Client: The target is a transglutaminase-like domain-containing protein from the Parcubacteria group.

Target sequence: MIKSQIEPTVEIKELVKDVKSPITFDSLIQIRDLMYVKIIFRPYDDSTREQEKAIRWKRTAGEILRDGYVYSEKACTDLTVLYIALCQALGLETSFVKVKNGERVHSIAEIKLDDGWYIFDIFRKNIPVKGLITPDAPFAGWQLWQKGRDAWDIGLTSFDDINKIII

Starting minibinder: QSTPADQAEFARVVKAVVDELRRMGEKDPKFRDLAIDVMEDMSHVSPDDFREATAELRERLRRAREAAQ

A model of the two together, with the target as the first chain:
Amino acid sequence: MIKSQIEPTVEIKELVKDVKSPITFDSLIQIRDLMYVKIIFRPYDDSTREQEKAIRWKRTAGEILRDGYVYSEKACTDLTVLYIALCQALGLETSFVKVKNGERVHSIAEIKLDDGWYIFDIFRKNIPVKGLITPDAPFAGWQLWQKGRDAWDIGLTSFDDINKIII
Amino acid sequence: QSTPADQAEFARVVKAVVDELRRMGEKDPKFRDLAIDVMEDMSHVSPDDFREATAELRERLRRAREAAQ
């Protein structure tokens, strides 16, 4: 059985049940705010590194939401996976986007609304930006590495897979 | 627009620290994990904070080298 990392579970659908159609720019921010209400940020340090390493990129969106935590606000992939699944529960077309800038790496969502695609770095207080990240159109210095349905779709399934991005 | 000198120094130090932590990781996998931490942590640094982030990177490497002794 091939399992989707972003399949909307009952809990994921419940979290966004009150988001009203039509889905707009403001709705994208609402969805992020709903996600952050449910997710506790556990410390990421020497005492938690092995525990985070054991689950890095291994959880589905449903598992992330059910667990109710990520390790630090720096866990951009887990949050992006959950965010995309929440958008998918609303019937939105999405992409998971892995990007790099030198040795730095990051995960970003792309969501299609009625008026076009939006780039959304859902971390902290960022806002959606109309457009797509392409090889010819980087976003805020971030160069496209790969896009897919989710992190698993682009070969990111465990801690060590990050090394694939930098070469 | 960014501050080109600060951005260039930040980029150089990120690379130097990642490269050194990877080299140290040939003997102890913990340092490979620390290299990955740098690669992701520095993703969220705003241009206004490049100087502070560069100083933090140097401190991380100093602590890693002490731990390796």
């Amino acid at each position: 059985m091939i399992k989707s990392q972003i399949e909307p579970t009952v809990e994921i659908k419940e979290l966004v049940k009150d988001v009203k159609s039509p889905i707009t720019f403001d709705s994208l921010i609402q969805i992020r705010d709903l996600m952050y209400v449910k997710i506790i940020f556990r410390p990421y340090d020497d005492s938690t590194r092995e525990q985070e390493k054991a689950i890095r990129w291994k959880r589905t969106a449903g598992e992330i939401l059910r667990d109710g935590y990520v390790y630090s606000e720096k866990a951009c992939t887990d949050l992006t996976v959950l965010y995309i699944a929440l958008c998918q529960a609303l019937g939105l077309e999405t992409s998971f986007v892995k990007v790099k800038n030198g040795e730095r790496v990051h995960s970003i969502a792309e969501i299609k609304l009625d008026d076009g695609w939006y780039i959304f770095d859902i971390f902290r207080k960022n806002i959606p930006v109309k457009g797509l990240i392409t090889p010819d159109a980087p976003f805020a210095g971030w160069q496209l590495w790969q896009k897919g349905r989710d992190a698993w779709d682009i070969g990111l399934t465990s801690f060590d897979d990050i090394n694939k991005i930098i070469i | 627009q960014s501050t080109p000198a600060d951005q260039a120094e930040f980029a150089r130090v990120v690379k130097a620290v990642v490269d050194e932590l990877r080299r140290m990781g040939e003997k102890d996998p913990k340092f490979r994990d620390l290299a990955i931490d740098v690669m992701e942590d520095m993703s969220h640094v705003s241009p206004d904070d490049f100087r502070e982030a560069t100083a933090e990177l140097r401190e991380r490497l100093r602590r890693a080298r002490e731990a390796a002794q």

Consultant: All the structures and binding effects here are computed predictions; none are measured.

Client: The first round changes the binder's valine 18 to threonine, aspartate 41 to serine and histidine 44 to valine. Is binding preserved?

Consultant: No, it's predicted to be reduced. Originally, Val18 rests against the target's Glu103, Asp41 forms a salt bridge with its Lys74, and His44 leans on its Phe123. The variant has no reliable pose, and no swap can be singled out. The starting design remains the template, the best so far, on which each round builds.

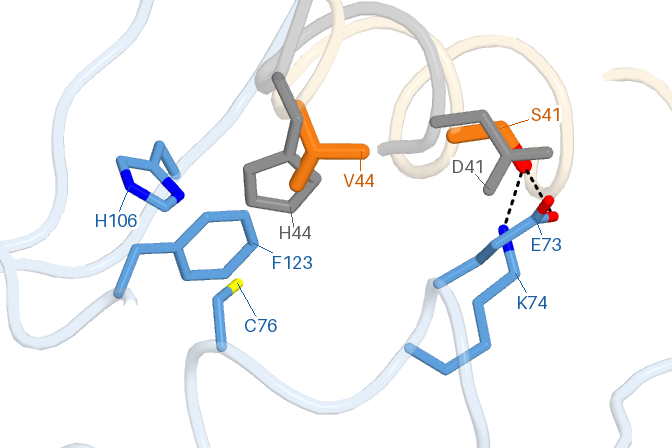
Histidine 44 to valine and aspartate 41 to serine, with old side chains gray, new ones orange, and target residues including Lys74 and Phe123 blue. These views use one predicted model apiece and draw its polar contacts as dashes; the text goes by what most predictions agree on, which may be fewer bonds.

Client: What happens to binding with leucine 34 to serine?

Consultant: It likely goes down. Leu34 only grazes the target's Arg49, and the variant can't be placed confidently. So slight a contact explains little; serine may support the binder's second helix less well.

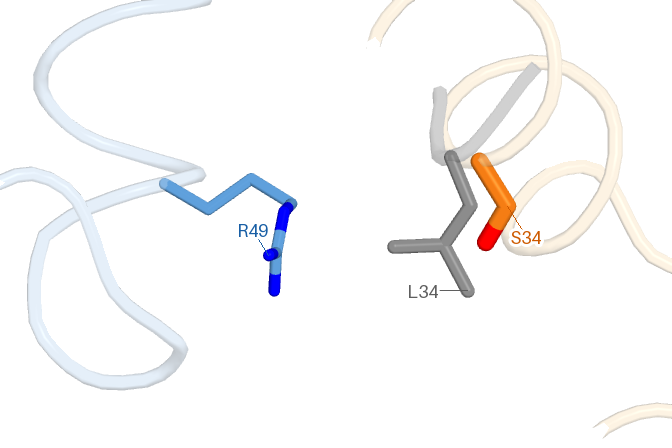
Leucine 34 to serine, with the target's Arg49.

Client: How does predicted affinity change with glutamate 40 to alanine?

Consultant: It falls sharply. Glu40, in a binder loop, pairs with the target's Arg56 and lies against its Ile162. Alanine has neither the charge nor the reach for that, which may be why no dependable pose emerges.

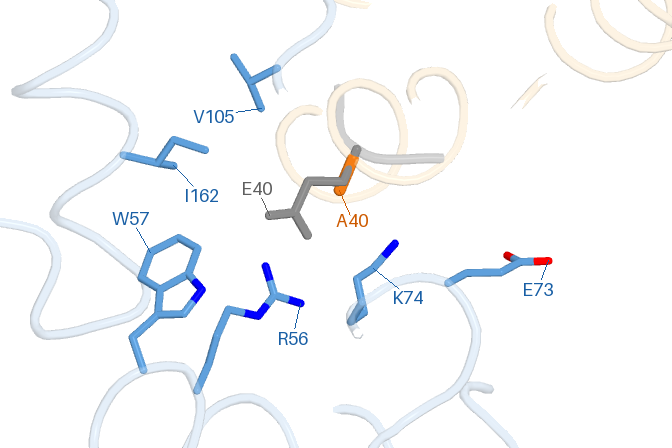
Glutamate 40 to alanine, with target residues including Arg56 and Ile162.

Client: With methionine 42 to glutamate, does the binder still hold on as well?

Consultant: Yes, and far better in the prediction. Met42, in the third helix, contacts the target's Arg104. Glu42 instead nestles against target residues Glu73 through Cys76 and Phe123, hydrogen bonding to the backbone of Glu73, Ala75 and Cys76. A carboxylate is a good acceptor for backbone NH groups, which plausibly helps seat it. The binder's Glu40 also gains a backbone hydrogen bond to the target's Lys74. This becomes the template.

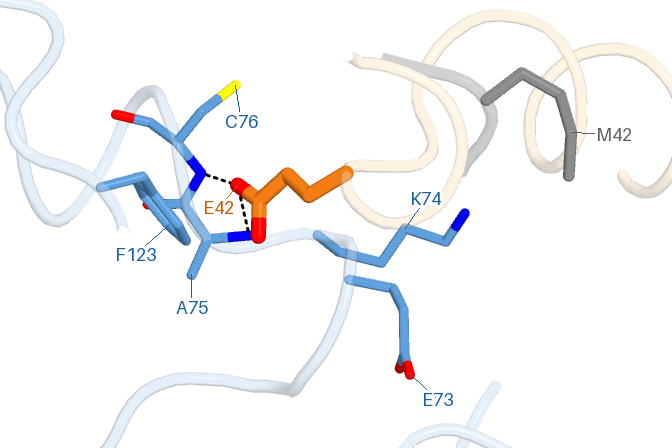
Methionine 42 to glutamate, with the old binder overlaid on the new pose beside target residues Glu73 through Cys76 and Phe123.

Client: Consider serine 46 to histidine. Does it raise, lower or preserve binding?

Consultant: It lowers predicted binding greatly. Ser46, in the third helix, just brushes the target's Arg124, and the variant has no trustworthy pose. The contacts don't account for the drop.

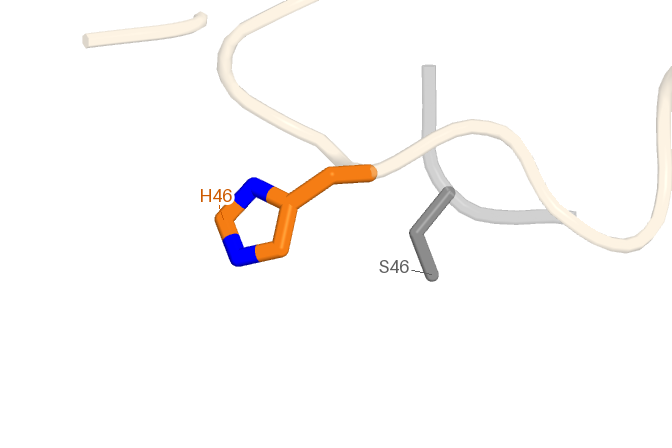
Serine 46 to histidine, with no target residue near enough to draw.

Client: Is binding preserved with histidine 44 to phenylalanine, valine 45 to alanine and serine 46 to histidine together?

Consultant: Preserved and improved, the prediction says. Phe44 keeps the backbone hydrogen bond to the target's Arg104, and Ala45 still sits against its His106 and Trp142. His46 now hydrogen bonds to the target's Asp121 and meets its Phe123. Since histidine alone fares badly, its effect seems to depend on its neighbors; perhaps the smaller alanine makes room. All three swaps enter the template.

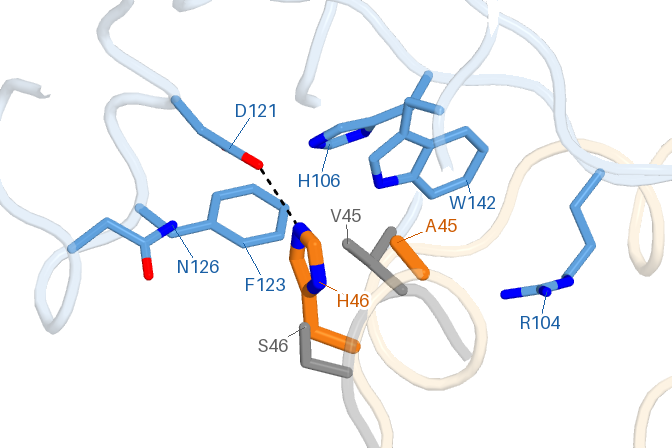
Valine 45 to alanine and serine 46 to histidine, with target residues including His106, Asp121, Phe123 and Trp142.

Client: What does glutamate 40 to aspartate do to binding?

Consultant: It likely stays put. The shorter acid keeps the salt bridge to the target's Arg56 and the backbone bond to its Lys74, loses its Lys98 and Cys76, and picks up its Ile162. Given the alanine result, charge appears to matter more than length. The template keeps glutamate.

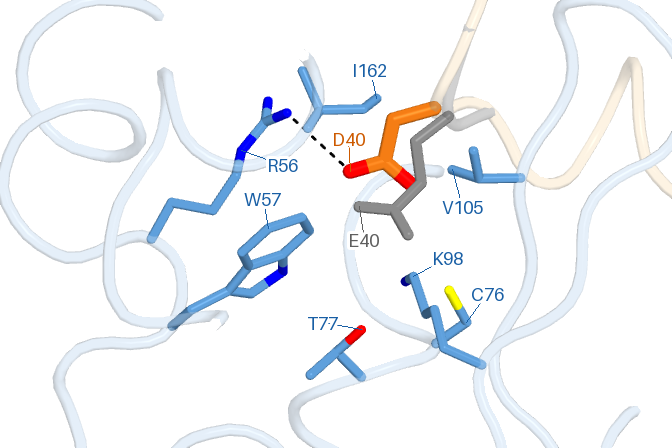
Glutamate 40 to aspartate, with target residues including Arg56, Lys98 and Ile162.

Client: Describe the change in predicted affinity from arginine 22 to methionine, isoleucine 36 to aspartate and alanine 45 to phenylalanine.

Consultant: It drops steeply. Position 22 goes from marginal contact to nothing steady. Ile36 covers the target's Phe159 and Ile162, whereas Asp36 loses Ile162 and brings a charge to that oily patch. Phe45 adds contacts with the target's Cys76 and Phe123 but may crowd the site. Either could be costly, and this round can't separate them.

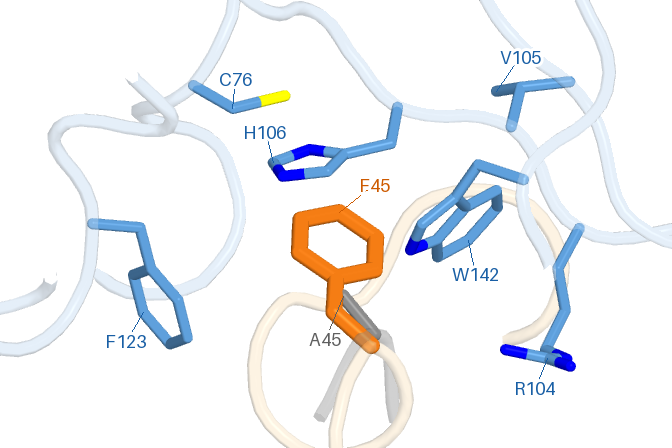
Alanine 45 to phenylalanine, with target residues including Cys76, His106, Phe123 and Trp142.

Client: Does the binder hold on as well with glutamine 7 to glutamate and arginine 22 to lysine?

Consultant: No, it's expected to hold on less well. Position 7 has no stable target contact either way. Lys22 gains a salt bridge to the target's Glu103, but the binder's Lys15 loses its own, and its Asp33 leaves the target's Phe159. The new bridge looks like a trade rather than an addition.

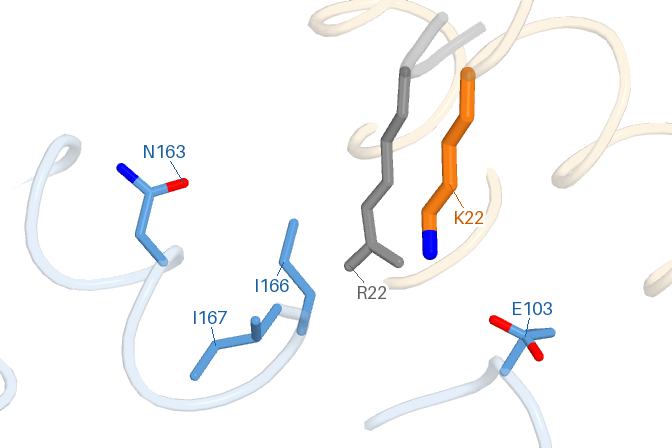
Arginine 22 to lysine, with target residues including Glu103, Asn163 and Ile166.

Client: Consider glutamate 40 to aspartate, serine 43 to arginine and aspartate 48 to asparagine. Is binding raised, lowered or preserved?

Consultant: Preserved, by prediction. Asp40 again holds the target's Arg56. Arg43 lies against the target's Glu73, which serine hardly reaches, but bonds through its backbone without forming a salt bridge. Asn48 adds a hydrogen bond to the target's Arg124. The extra contacts bring no clear net gain, so the template stands.

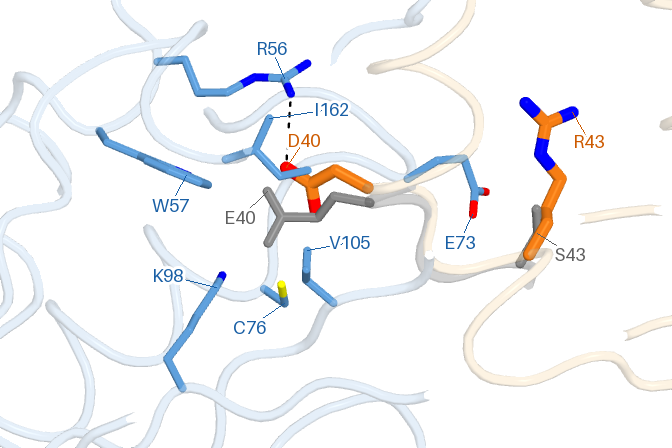
Glutamate 40 to aspartate and serine 43 to arginine, with target residues including Arg56 and Glu73.

Client: Does binding survive aspartate 41 to serine with threonine 54 to serine?

Consultant: Yes, it's predicted to be essentially preserved. Position 41, in the loop, exchanges a salt bridge with the target's Lys74 for a hydrogen bond to its Glu73, and the binder's Glu42 and Ser43 gain bonds to Glu73 too. These may offset the lost bridge. Position 54 has no lasting target contact before or after. Neither swap is kept.

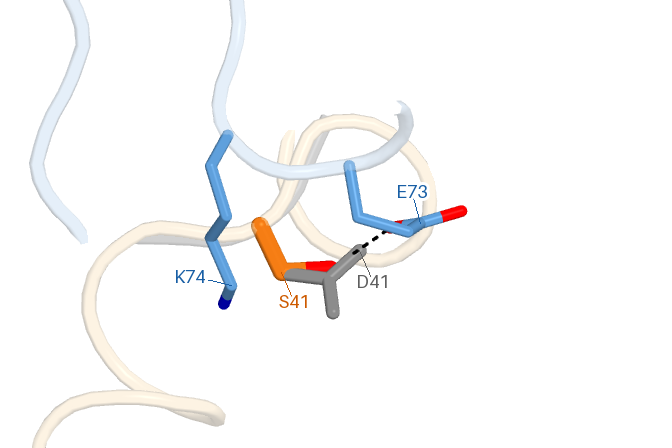
Aspartate 41 to serine, with the target's Glu73 and Lys74.

Client: What happens with aspartate 37 to valine and aspartate 41 to histidine?

Consultant: Binding likely goes far down, and no convincing pose remains. Asp37, on the second helix, hydrogen bonds to the target's Tyr44 and pairs with its Arg49; valine's side chain can do neither. Asp41's bridge to the target's Lys74 is dispensable when serine replaces it, so I suspect position 37, though histidine's bulk could also hurt.

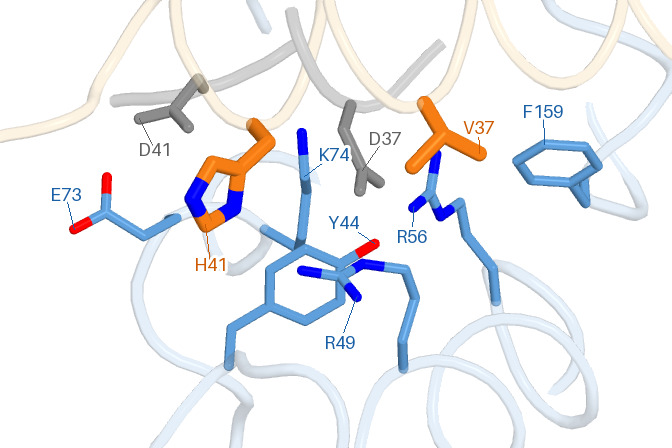
Aspartate 37 to valine and aspartate 41 to histidine, with target residues including Tyr44, Arg49 and Lys74.

Client: How does predicted affinity respond to arginine 22 to tyrosine, isoleucine 36 to tyrosine and glutamate 42 to lysine?

Consultant: It falls a long way, leaving the pose uncertain. Arg22 has little contact to lose, but Ile36 fits against the target's Phe159 and Ile162, where tyrosine may be too large. Lysine can't accept the target backbone's hydrogen bonds as Glu42 does. Both are plausible causes, and neither is isolated.

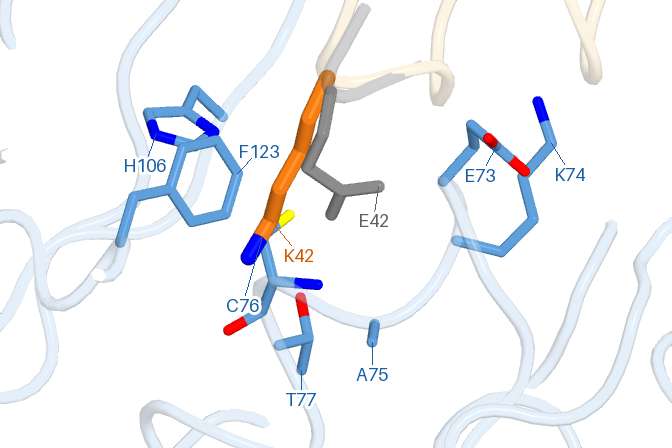
Glutamate 42 to lysine, with the variant overlaid on the earlier pose beside target residues including Glu73 through Cys76.

Client: With lysine 15 to histidine, does it hold on as well as before?

Consultant: Yes, about as well in the model. This first-helix position still rests on the target's Glu103, with a hydrogen bond replacing the salt bridge. A polar partner seems sufficient. The template keeps lysine.

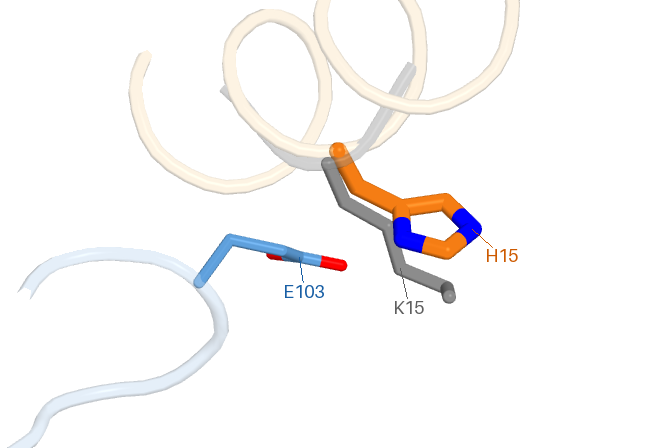
Lysine 15 to histidine, with the target's Glu103.

Client: Consider glutamate 42 to methionine. Does that raise, lower or preserve binding?

Consultant: It lowers predicted binding substantially. Methionine keeps the backbone-to-backbone bond with the target's Glu73 and still touches its Cys76 and Phe123, but the hydrogen bonds to the backbone of Lys74, Ala75 and Cys76 vanish. Filling this space apparently isn't enough without the carboxylate.

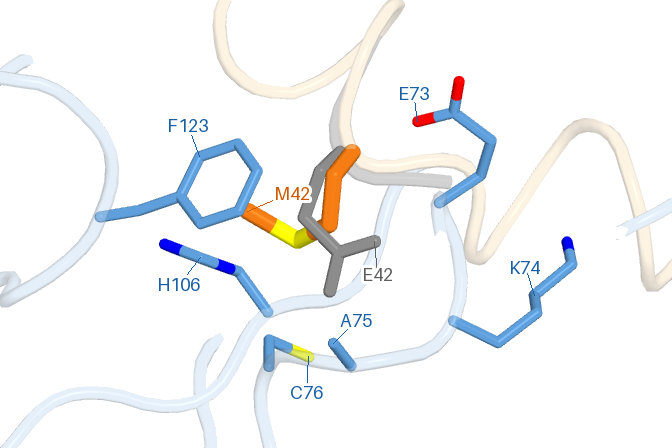
Glutamate 42 to methionine, with target residues including Glu73 through Cys76 and Phe123.

Client: Is binding maintained with valine 14 to proline and methionine 39 to glutamine?

Consultant: No, it's predicted to be much reduced. Pro14 still touches the target's Arg104, as valine does, but proline tends to disrupt a helix. Gln39 keeps the backbone pairing with the target's Val105 and adds a bond to its Glu103 backbone, yet loses methionine's nonpolar contact with its Ile166. Either swap might be responsible.

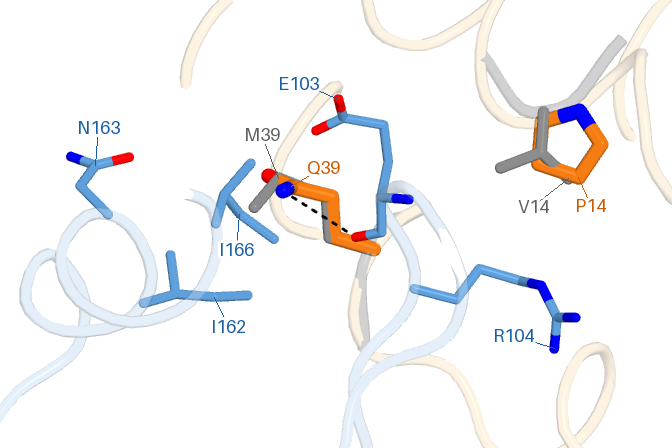
Methionine 39 to glutamine and valine 14 to proline, with target residues including Glu103, Arg104, Ile162 and Ile166.

Client: What becomes of binding with phenylalanine 10 to glutamine, aspartate 19 to serine and serine 43 to phenylalanine?

Consultant: It likely goes down heavily, and the binder adopts another pose. Phe10 lies against the target's Arg104, while Gln10 finds no steady partner. Ser19 removes an acid near the target's Glu103 but only skims its Gly102, and Phe43 loses serine's faint contact with its Glu73. Losing the ring at position 10 may matter, but the changed pose obscures the cause.

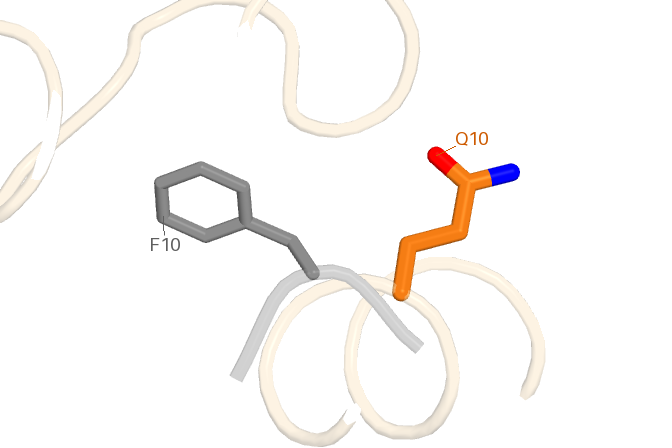
Phenylalanine 10 to glutamine, with the old binder overlaid on the new pose and no target residue near enough to draw.

Client: Describe the change in predicted affinity from aspartate 41 to serine with proline 47 to alanine.

Consultant: It rises. Ser41 again gives up the target's Lys74 and, along with the binder's Glu42 and Ser43, hydrogen bonds to its Glu73. The binder's Asp37 gains a bridge to Lys74. Position 47 makes no steady target contact either way. Because Ser41 is neutral when paired with Ser54, removing proline may help by letting the loop settle, though that swap isn't tried alone. Both join the template.

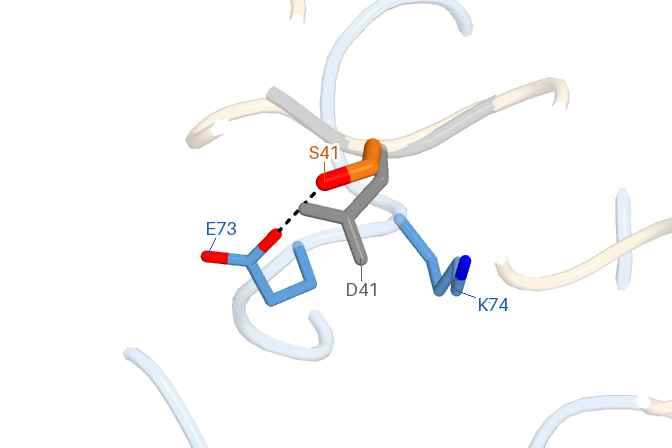
Aspartate 41 to serine, with the target's Glu73 and Lys74.

Client: Does it hold on as well with aspartate 33 to phenylalanine?

Consultant: No, less well by prediction. On the second helix, Asp33 sits near the target's acidic Glu50 and Asp160, but pairs with its Lys53. Phenylalanine keeps the contact with the target's Phe159 and removes both the repulsion and the bridge, while the binder's Met39 slips off the target's Ile162. Those losses seem to outweigh the relief.

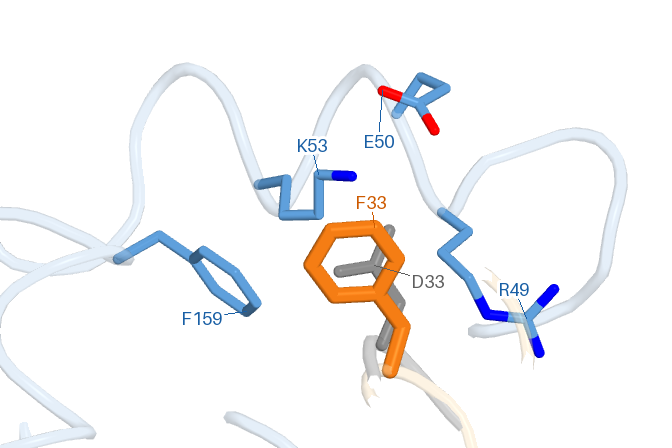
Aspartate 33 to phenylalanine, with the target's Arg49, Glu50, Lys53 and Phe159.

Client: Which design comes out best overall?

Consultant: The template carrying Ser41, Glu42, Phe44, Ala45, His46 and Ala47. It's predicted to bind far better than the start, with a confidently modelled interface.

Final sequence: QSTPADQAEFARVVKAVVDELRRMGEKDPKFRDLAIDVMESESFAHADDFREATAELRERLRRAREAAQ

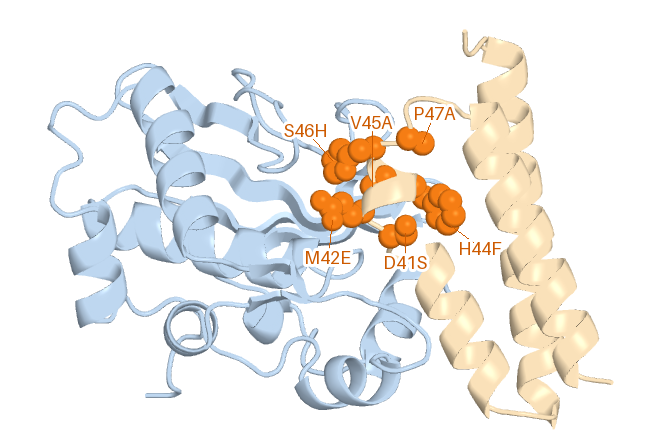
The final complex, with the target pale blue, the binder pale orange and side chains that differ from the start as orange spheres.

Client: So what does this target want from a binder?

Consultant: The predictions most clearly favor glutamate at binder position 42, by the target's Glu73 and Phe123, though its bonds to the Ala75 and Cys76 backbone no longer appear in the final model. They also favor an acid of either length at 40 for the target's Arg56, and aspartate at 33 for its Lys53.

Evidence from combined swaps supports Asp37 for the target's Tyr44 and Arg49, nonpolar Ile36 and Met39 for the patch formed by its Phe159, Ile162 and Ile166, and Phe10 and Val14 against its Arg104. Ser41 with Ala47 is favored, as is His46 accompanied by Phe44 and a small Ala45.

The predictions argue against removing the acids at 33, 40 or 42, putting serine at 34, or introducing His46 alone. More tentatively, avoid charge or extra bulk at 36 and proline within the first helix.